# Reading a minibinder interface on QueH

The surface this binder covers on epoxyqueuosine reductase QueH, from Actinomycetota, consists mainly of one face of a helix and the edge of a neighboring strand. The helix offers small and hydrophobic side chains among charged ones, while the strand offers backbone hydrogen bonds.

Target sequence: MKKLLLHTCCGPCLIRPGETLKAEYEITSYYYNPNIHPTTEYIQRLETLAAYCRDNGYRLVVGEYEPQRHLIEVAGLAEARCAACYRLRLMEAARYAAQNGFDAFSTTLTVSPYQKHDLIEAIGEQAGEEHGVEFIYRDFRALYREGQETARTLGMYRQSYCGCIYSEMERYEKKLARAEREARE

Starting minibinder, 63 residues: MKEPLSEKDKKEILEELEEFREELIRKYPEGGEEEFKERSKNRLPKLIVKKIMGGDNYEVIPR

Co-folded model of the target and the binder:
């Protein structure tokens, strides 16, 4: 069976993509997410993923935590931030896959309806071509709700933002606006 | 999989980090503290994954 490096953003997002891809590939989960801030969030997602991999027989590789690299790469970017973030993660996944004897690589990012699928596909293809390893794009959005339900049943930590400080700021914009309105009452 | 790390596990991880720090200070008396800061960047994830996964079905980079 061909060896697949599966870039994994979190435990819940591995559930259904991992089960689907197991039929075709020998999977190694690759946790490389320099975008996840702060360290406590990064560690909590890692703990959750590690427990899931243990319980389901996945090999887990954990990349170096490089939050400064993410901050530098996306600095000053507005609408282009997510593309730079995808490139950072998918280029590293492609590099690791090529250098460590994997036949292909893919990502669990494509289980989420909130991700930019066209960008992920294009950037993954470019990363694969640059490093000489096949990128497998699979659209897992039809499995998103089932994956979230399974994560809830398993008692997994389920995150409330994509992981980066900018997405966390965006999440709290409504909270800040509400607090200001309530202070005027 | 509610609590991947018990409070005992967390205590043991912290103790192992401190032992690692003391070892580096012994081996590098002129710069052991700086060596600890540099090398510990990836030590915490390593100890966590070791405690949770057990065995050898994992790797934490850099080694």
């Amino acid at each position: 069976m061909k060896k697949l490096l599966l870039h994994t953003c979190c435990g819940p997002c591995l559930i259904r993509p991992g089960e689907t891809l197991k039929a075709e590939y020998e999977i190694t989960s690759y946790y490389y997410n320099p975008n996840i801030h702060p360290t406590t969030e990064y560690i909590q997602r890692l703990e959750t993923l590690a427990a899931y991999c243990r319980d389901n027989g996945y090999r887990l590789v954990v990349g170096e935590y490089e939050p400064q690299r993410h901050l530098i790469e996306v600095a000053g970017l507005a609408e282009a931030r997510c593309a730079a973030c995808y490139r950072l993660r998918l280029m590293e996944a492609a590099r690791y896959a090529a250098q460590n004897g994997f036949d292909a690589f893919s990502t669990t990012l494509t289980v989420s309806p909130y991700q930019k699928h066209d960008l992920i596909e294009a950037i993954g293809e470019q990363a694969g071509e640059e490093h000489g390893v096949e990128f497998i794009y699979r659209d897992f959005r039809a499995l998103y709700r089932e994956g979230q339900e399974t994560a809830r049943t398993l008692g997994m930590y389920r995150q409330s933002y994509c992981g980066c400080i900018y997405s966390e700021m965006e999440r709290y914009e409504k909270k800040l606006a509400r607090a200001e309105r309530e202070a005027r009452e | 999989m509610k609590e991947p790390l018990s409070e005992k596990d967390k205590k043991e991880i912290l103790e192992e980090l401190e032992e690692f720090r003391e070892e580096l200070i012994r081996k590098y008396p002129e710069g052991g503290e700086e060596e600890f800061k540099e090398r510990s960047k990836n030590r915490l994830p390593k100890l966590i994954v070791k405690k949770i996964m057990g065995g050898d079905n994992y790797e934490v980079i850099p080694r």

All complexes here are modeled, and all binding outcomes are predicted from them rather than measured.

The binder lays its N-terminal loop and second helix against the target helix, and pairs its C-terminal strand with target L60 and V62. Each mutant is made from, and compared with, the best design so far, called the reference.

## The strand edge and the N-terminal loop

The first mutant combines N42D, I48A and E59M. Binder N42 grazes target E64 and Y65, and binder I48 rests on target I43. Binder E59 pairs with the target strand, forms a salt bridge with target R59 and hydrogen-bonds to target Y96. The result is predicted to be a far looser binder than the reference. No reliable pose emerges, though losing both a charge pair and hydrophobic bulk is a plausible cause.

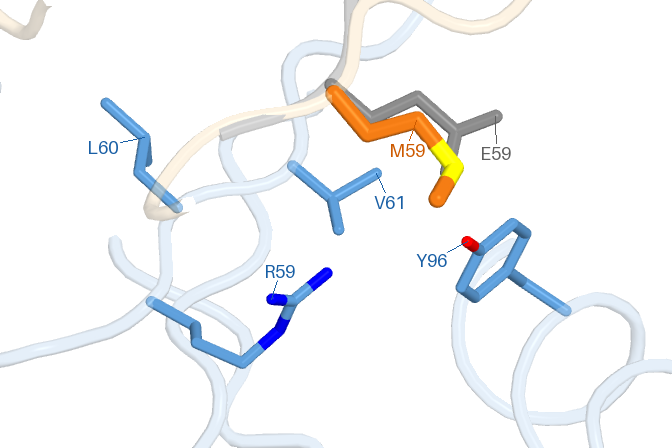
Binder mutation E59M, with the old side chain gray, the new one orange, and target R59, L60, V61 and Y96 blue. The close-ups each come from a single predicted structure, whose polar contacts are dashed; the text goes by what most predictions agree on, which may be fewer bonds.

M1F and V49Q change binder M1, which lies against target A51, Y52 and M156, and binder V49, which meets target L46. Against the target, this mutant is predicted to perform far worse than the reference. Its placement is uncertain. A rigid ring may fit poorly where methionine can bend, or a polar amide may be unwelcome beside leucine.

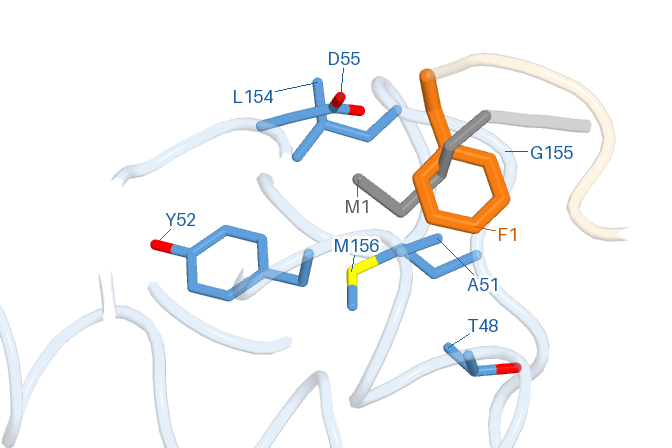
Binder mutation M1F near target A51, Y52, L154 and M156.

Next come P4S and Y58F. Binder P4 sits against target E47 and A51, and binder Y58 against target L60. Together the mutations have a roughly neutral influence on predicted binding, and neither is kept. Serine only brushes the proline's partners, while phenylalanine still meets target L60, suggesting that the tyrosine hydroxyl matters little here.

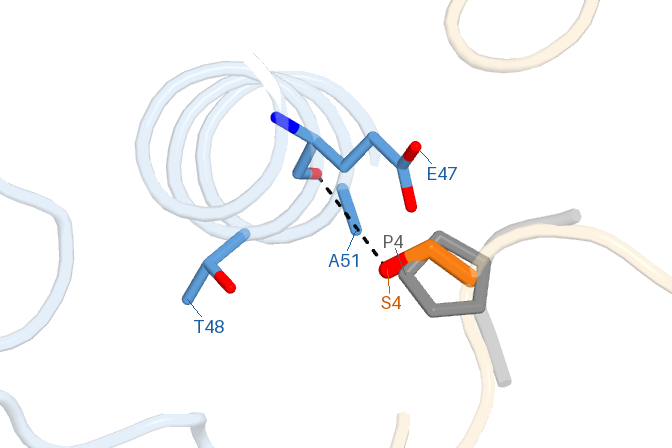
Binder mutation P4S beside target E47, T48 and A51.

M1Y and L5A both alter the binder's N-terminal loop, where the methionine touches target A51, Y52 and M156 and the leucine touches target E47. This pair gives a far looser predicted binder than the reference, with no dependable pose. An aromatic first residue may again be awkward, but shortening the leucine could equally be responsible.

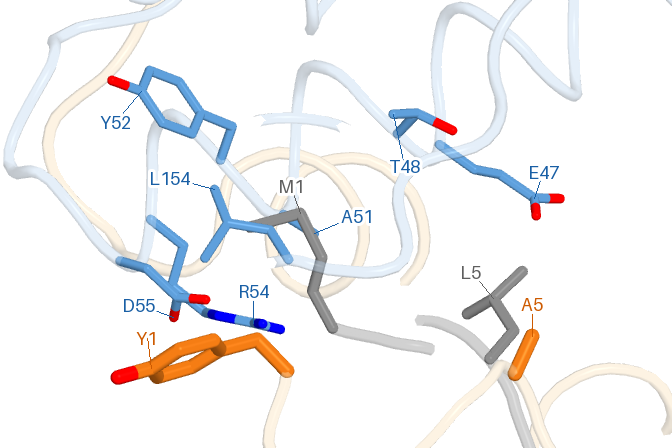
Binder mutations M1Y and L5A, laid onto the earlier design's pose, near target E47, A51, Y52 and L154.

## The approach to the strand

N42R replaces the binder asparagine that grazes target E64 and Y65. It comes with N57I, at a loop residue that leans on target R59 and hydrogen-bonds to the backbone of target Y58 and L60. The mutant is predicted to perform far worse than the reference and cannot be placed reliably. Isoleucine has no side-chain hydrogen bond to offer, and its branching may strain the loop, although the arginine could also contribute.

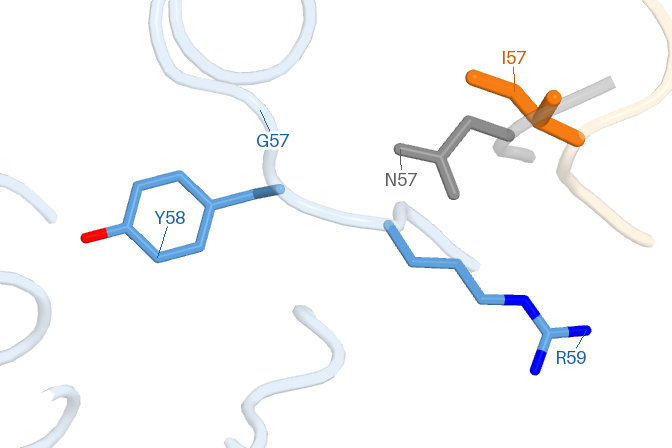
Binder mutation N57I beside target G57, Y58 and R59.

N57W changes that same loop asparagine, while P62Y replaces a binder proline resting on target E64. The mutations are predicted to disfavor binding. Tryptophan lies against target L60 without the asparagine's hydrogen bonds, and tyrosine keeps the contact with target E64. Binder D56 also loses its hydrogen bond to target R59, and binder Y58 leaves target L60. Added bulk seems a poor substitute for this polar network.

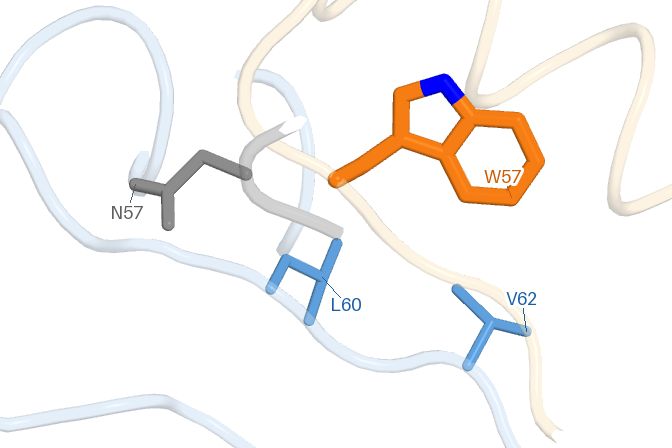
Binder mutation N57W near target L60 and V62, with the old binder laid onto the new pose.

K2I, M53Q and D56K arrive together. Binder K2 has no steady contact, M53 nestles among target A50, C53, R54 and L60, and binder D56 makes a backbone hydrogen bond to target R59. The resulting binder is predicted to be far looser than the reference, which remains the starting design. With no trustworthy pose, one possible explanation is the cost of placing a polar glutamine in a largely nonpolar hollow.

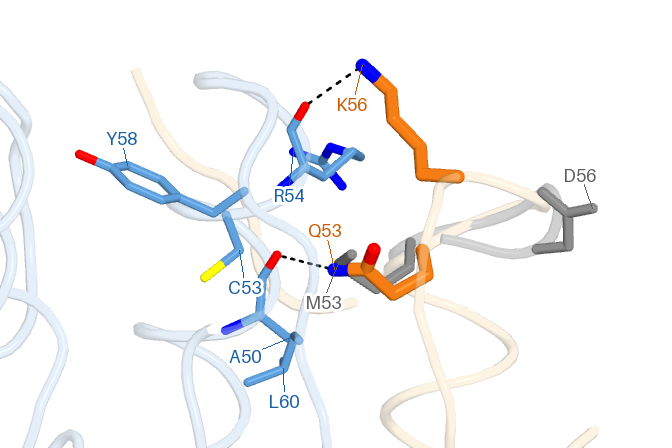
Binder mutations M53Q and D56K near target A50, C53, R54 and L60.

## The helices and the strand's far end

K10R and K41Y replace lysines in the binder's first and second helices, neither in steady contact with the target. This mutant is predicted to perform better than the reference and takes its place, so both mutations carry forward. Binder R10 forms a salt bridge with target E47, and binder Y41 settles against target Y65 and P67. Arginine's broad charged group and tyrosine's ring probably extend the interface, though their shares cannot be separated.

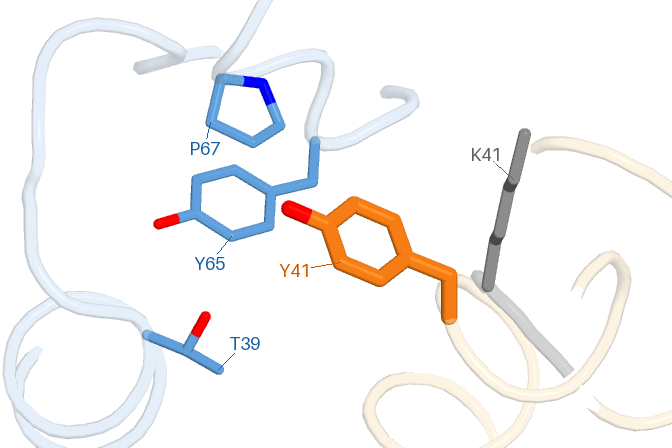
Binder mutation K41Y near target T39, Y65 and P67.

Y58F now accompanies I61V. Binder Y58 touches target L60, while binder I61 rests on target G63 and Y96 and shares backbone hydrogen bonds with target V62 and E64. The pair disfavors predicted binding and is dropped. Phenylalanine keeps its contact, but valine retains only the bond to target V62, and binder M53 slips off target L60. Valine may be too short to reach target Y96, although it is not tested alone.

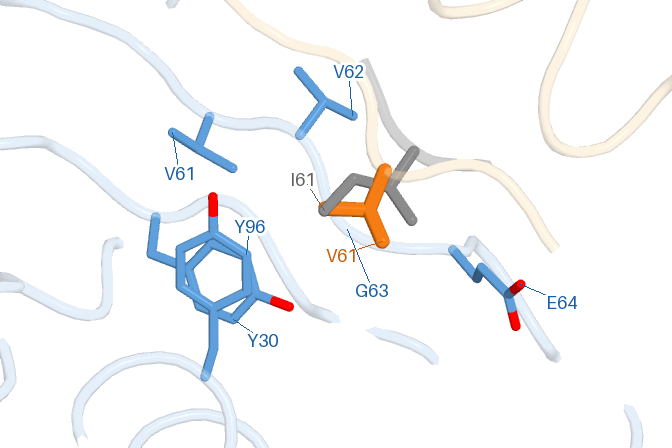
Binder mutation I61V near target V62, G63, E64 and Y96.

I25K and E30D alter binder positions without steady contacts, and I48V trims the side chain lying on target I43 and E47. The result is predicted to bind about as tightly as the reference, which stays. Valine keeps only target E47, while binder L44 takes up target I43, perhaps making up for the missing carbon.

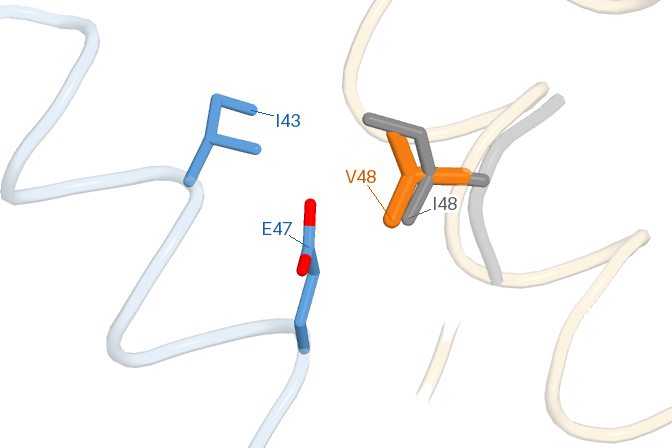
Binder mutation I48V beside target I43 and E47.

## Along the target helix

P4A, L5K and P62N change three binder loop residues. The first two rest on target E47, with the proline also touching target A51, and the third rests on target E64. In the predictions, this mutant performs far worse than the reference. None of the replacements holds a steady contact, and the salt bridge from binder R10 to target E47 disappears. The prolines and leucine may hold the binder's ends in place, and lysine finds no charge partner in return.

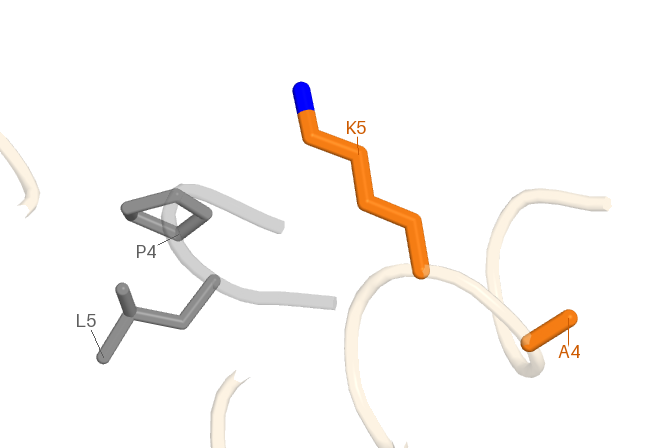
Binder mutations P4A and L5K, with the old binder laid onto the new pose and no target residue close enough to draw.

In the K2I, L5W and M53F mutant, the original lysine skims target L154 and G155, the leucine meets target E47, and the methionine sits among target A50, C53, R54 and L60. These mutations are predicted to disfavor binding strongly. No convincing pose is found, so crowding by the two aromatic rings is only a possibility.

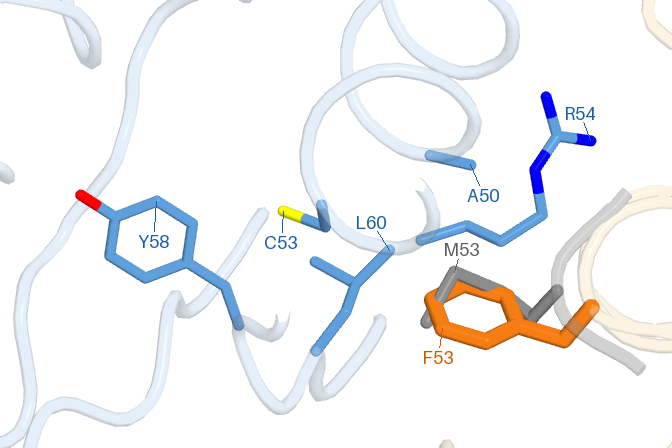
Binder mutation M53F near target A50, C53, R54 and L60.

I48N and Y58F change the binder isoleucine on target I43 and E47 and the binder tyrosine on target L60. They yield a far looser predicted binder than the reference. Asparagine hydrogen-bonds to target E47, but phenylalanine scarcely reaches target L60, and binder L5 loses target E47. The new hydrogen bond apparently fails to repay the lost nonpolar contact, though neither mutation is isolated.

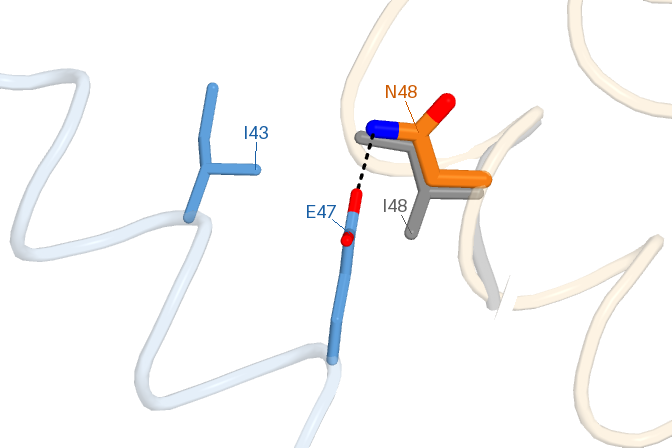
Binder mutation I48N beside target I43 and E47.

## The paired strands and the second helix

Next are M1E, I52V and I61L. Binder M1 touches target A51, Y52 and M156 and bonds to the backbone of target L154. Binder I52 covers target E47, A50 and A51 and bonds to target R54, while binder I61 pairs with the target strand and meets target G63 and Y96. The mutant is predicted to perform on par with the reference and is not kept. Glutamate only skims target G155 and M156, valine gives up target E47, and leucine keeps target G63 and Y96 while adding target V61. That addition might offset the losses, but the contacts do not fully explain the tolerance.

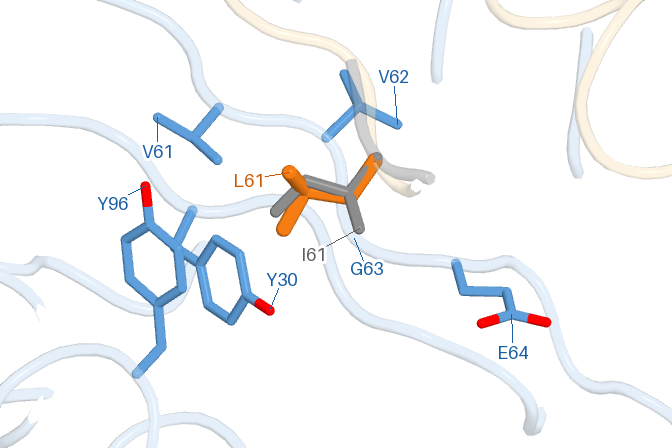
Binder mutation I61L near target V61, G63 and Y96.

E59I and V60Y change neighbors in the binder strand. The glutamate's side chain engages target R59 and Y96, and the valine lies on target V62. The pair strongly disfavors predicted binding. Isoleucine preserves the backbone pairing and touches target V61, but the salt bridge and side-chain hydrogen bond vanish, and tyrosine hardly meets target V62. Binder D56 and N57 lose hydrogen bonds too, suggesting that strand pairing needs support from suitable side chains.

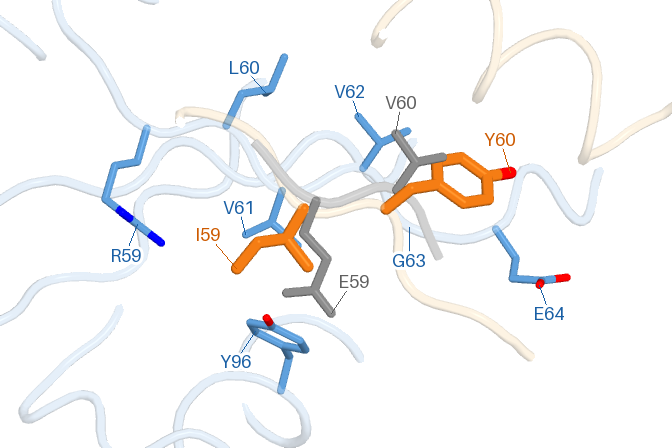
Binder mutations E59I and V60Y near target R59, V61, V62 and Y96.

E38R, P45A and I48V all lie in the binder's second helix. The glutamate has no steady contact, the proline grazes target Y42, I43 and L46, and the isoleucine rests on target I43 and E47. The resulting binder is predicted to be tighter than the reference, and all three mutations are kept. Arginine makes no steady contact, alanine remains marginal, and valine keeps target E47. Binder L44 picks up target I43, and binder Y41 shifts from target Y65 to T39. These contacts do not clearly explain the gain. Since I48V earlier appears in a neutral mutant, a steadier helix without proline or the changed charge may contribute.

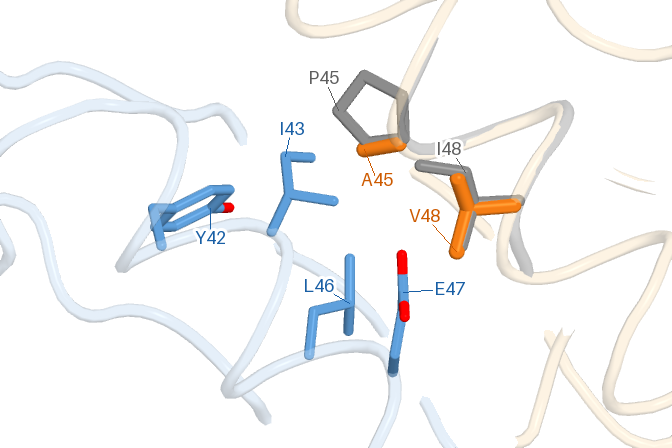
Binder mutations I48V and P45A near target Y42, I43, L46 and E47.

## The whole interface

The best design carries K10R, E38R, K41Y, P45A and I48V. It has a confidently modeled interface and is predicted to bind far better than the start.

Final sequence: MKEPLSEKDRKEILEELEEFREELIRKYPEGGEEEFKRRSYNRLAKLVVKKIMGGDNYEVIPR

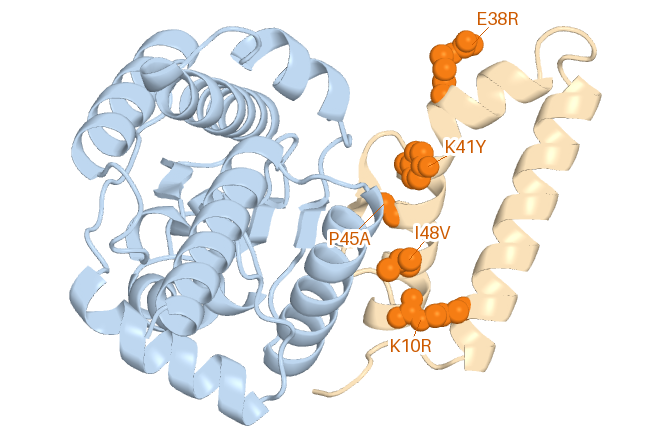
The final complex, with the target pale blue, the binder pale orange and side chains that differ from the start as orange spheres.

Along the target helix, the predictions favor nonpolar, nonaromatic side chains at binder positions 4, 5, 48, 49, 52 and 53, with flexible methionine at 53. Valine is tolerated at 48 and 52, as is serine at 4. Along the target strand, they favor binder N57 for its hydrogen bonds, binder E59 opposite target R59, a compact valine at binder position 60, and isoleucine or leucine at 61. At the rim, they favor binder R10 facing target E47 together with an aromatic residue at binder position 41, and the binder combination of R38, A45 and V48.

The predictions argue against aromatic rings at binder positions 1, 5, 53 and 60, polar amides at 48, 49 and 53, and hydrophobic replacements at 57 and 59. Every mutation is tested alongside others, so these preferences remain inferences. Overall, the models favor preserving the nonpolar center and the strand's polar network while adding contacts around them.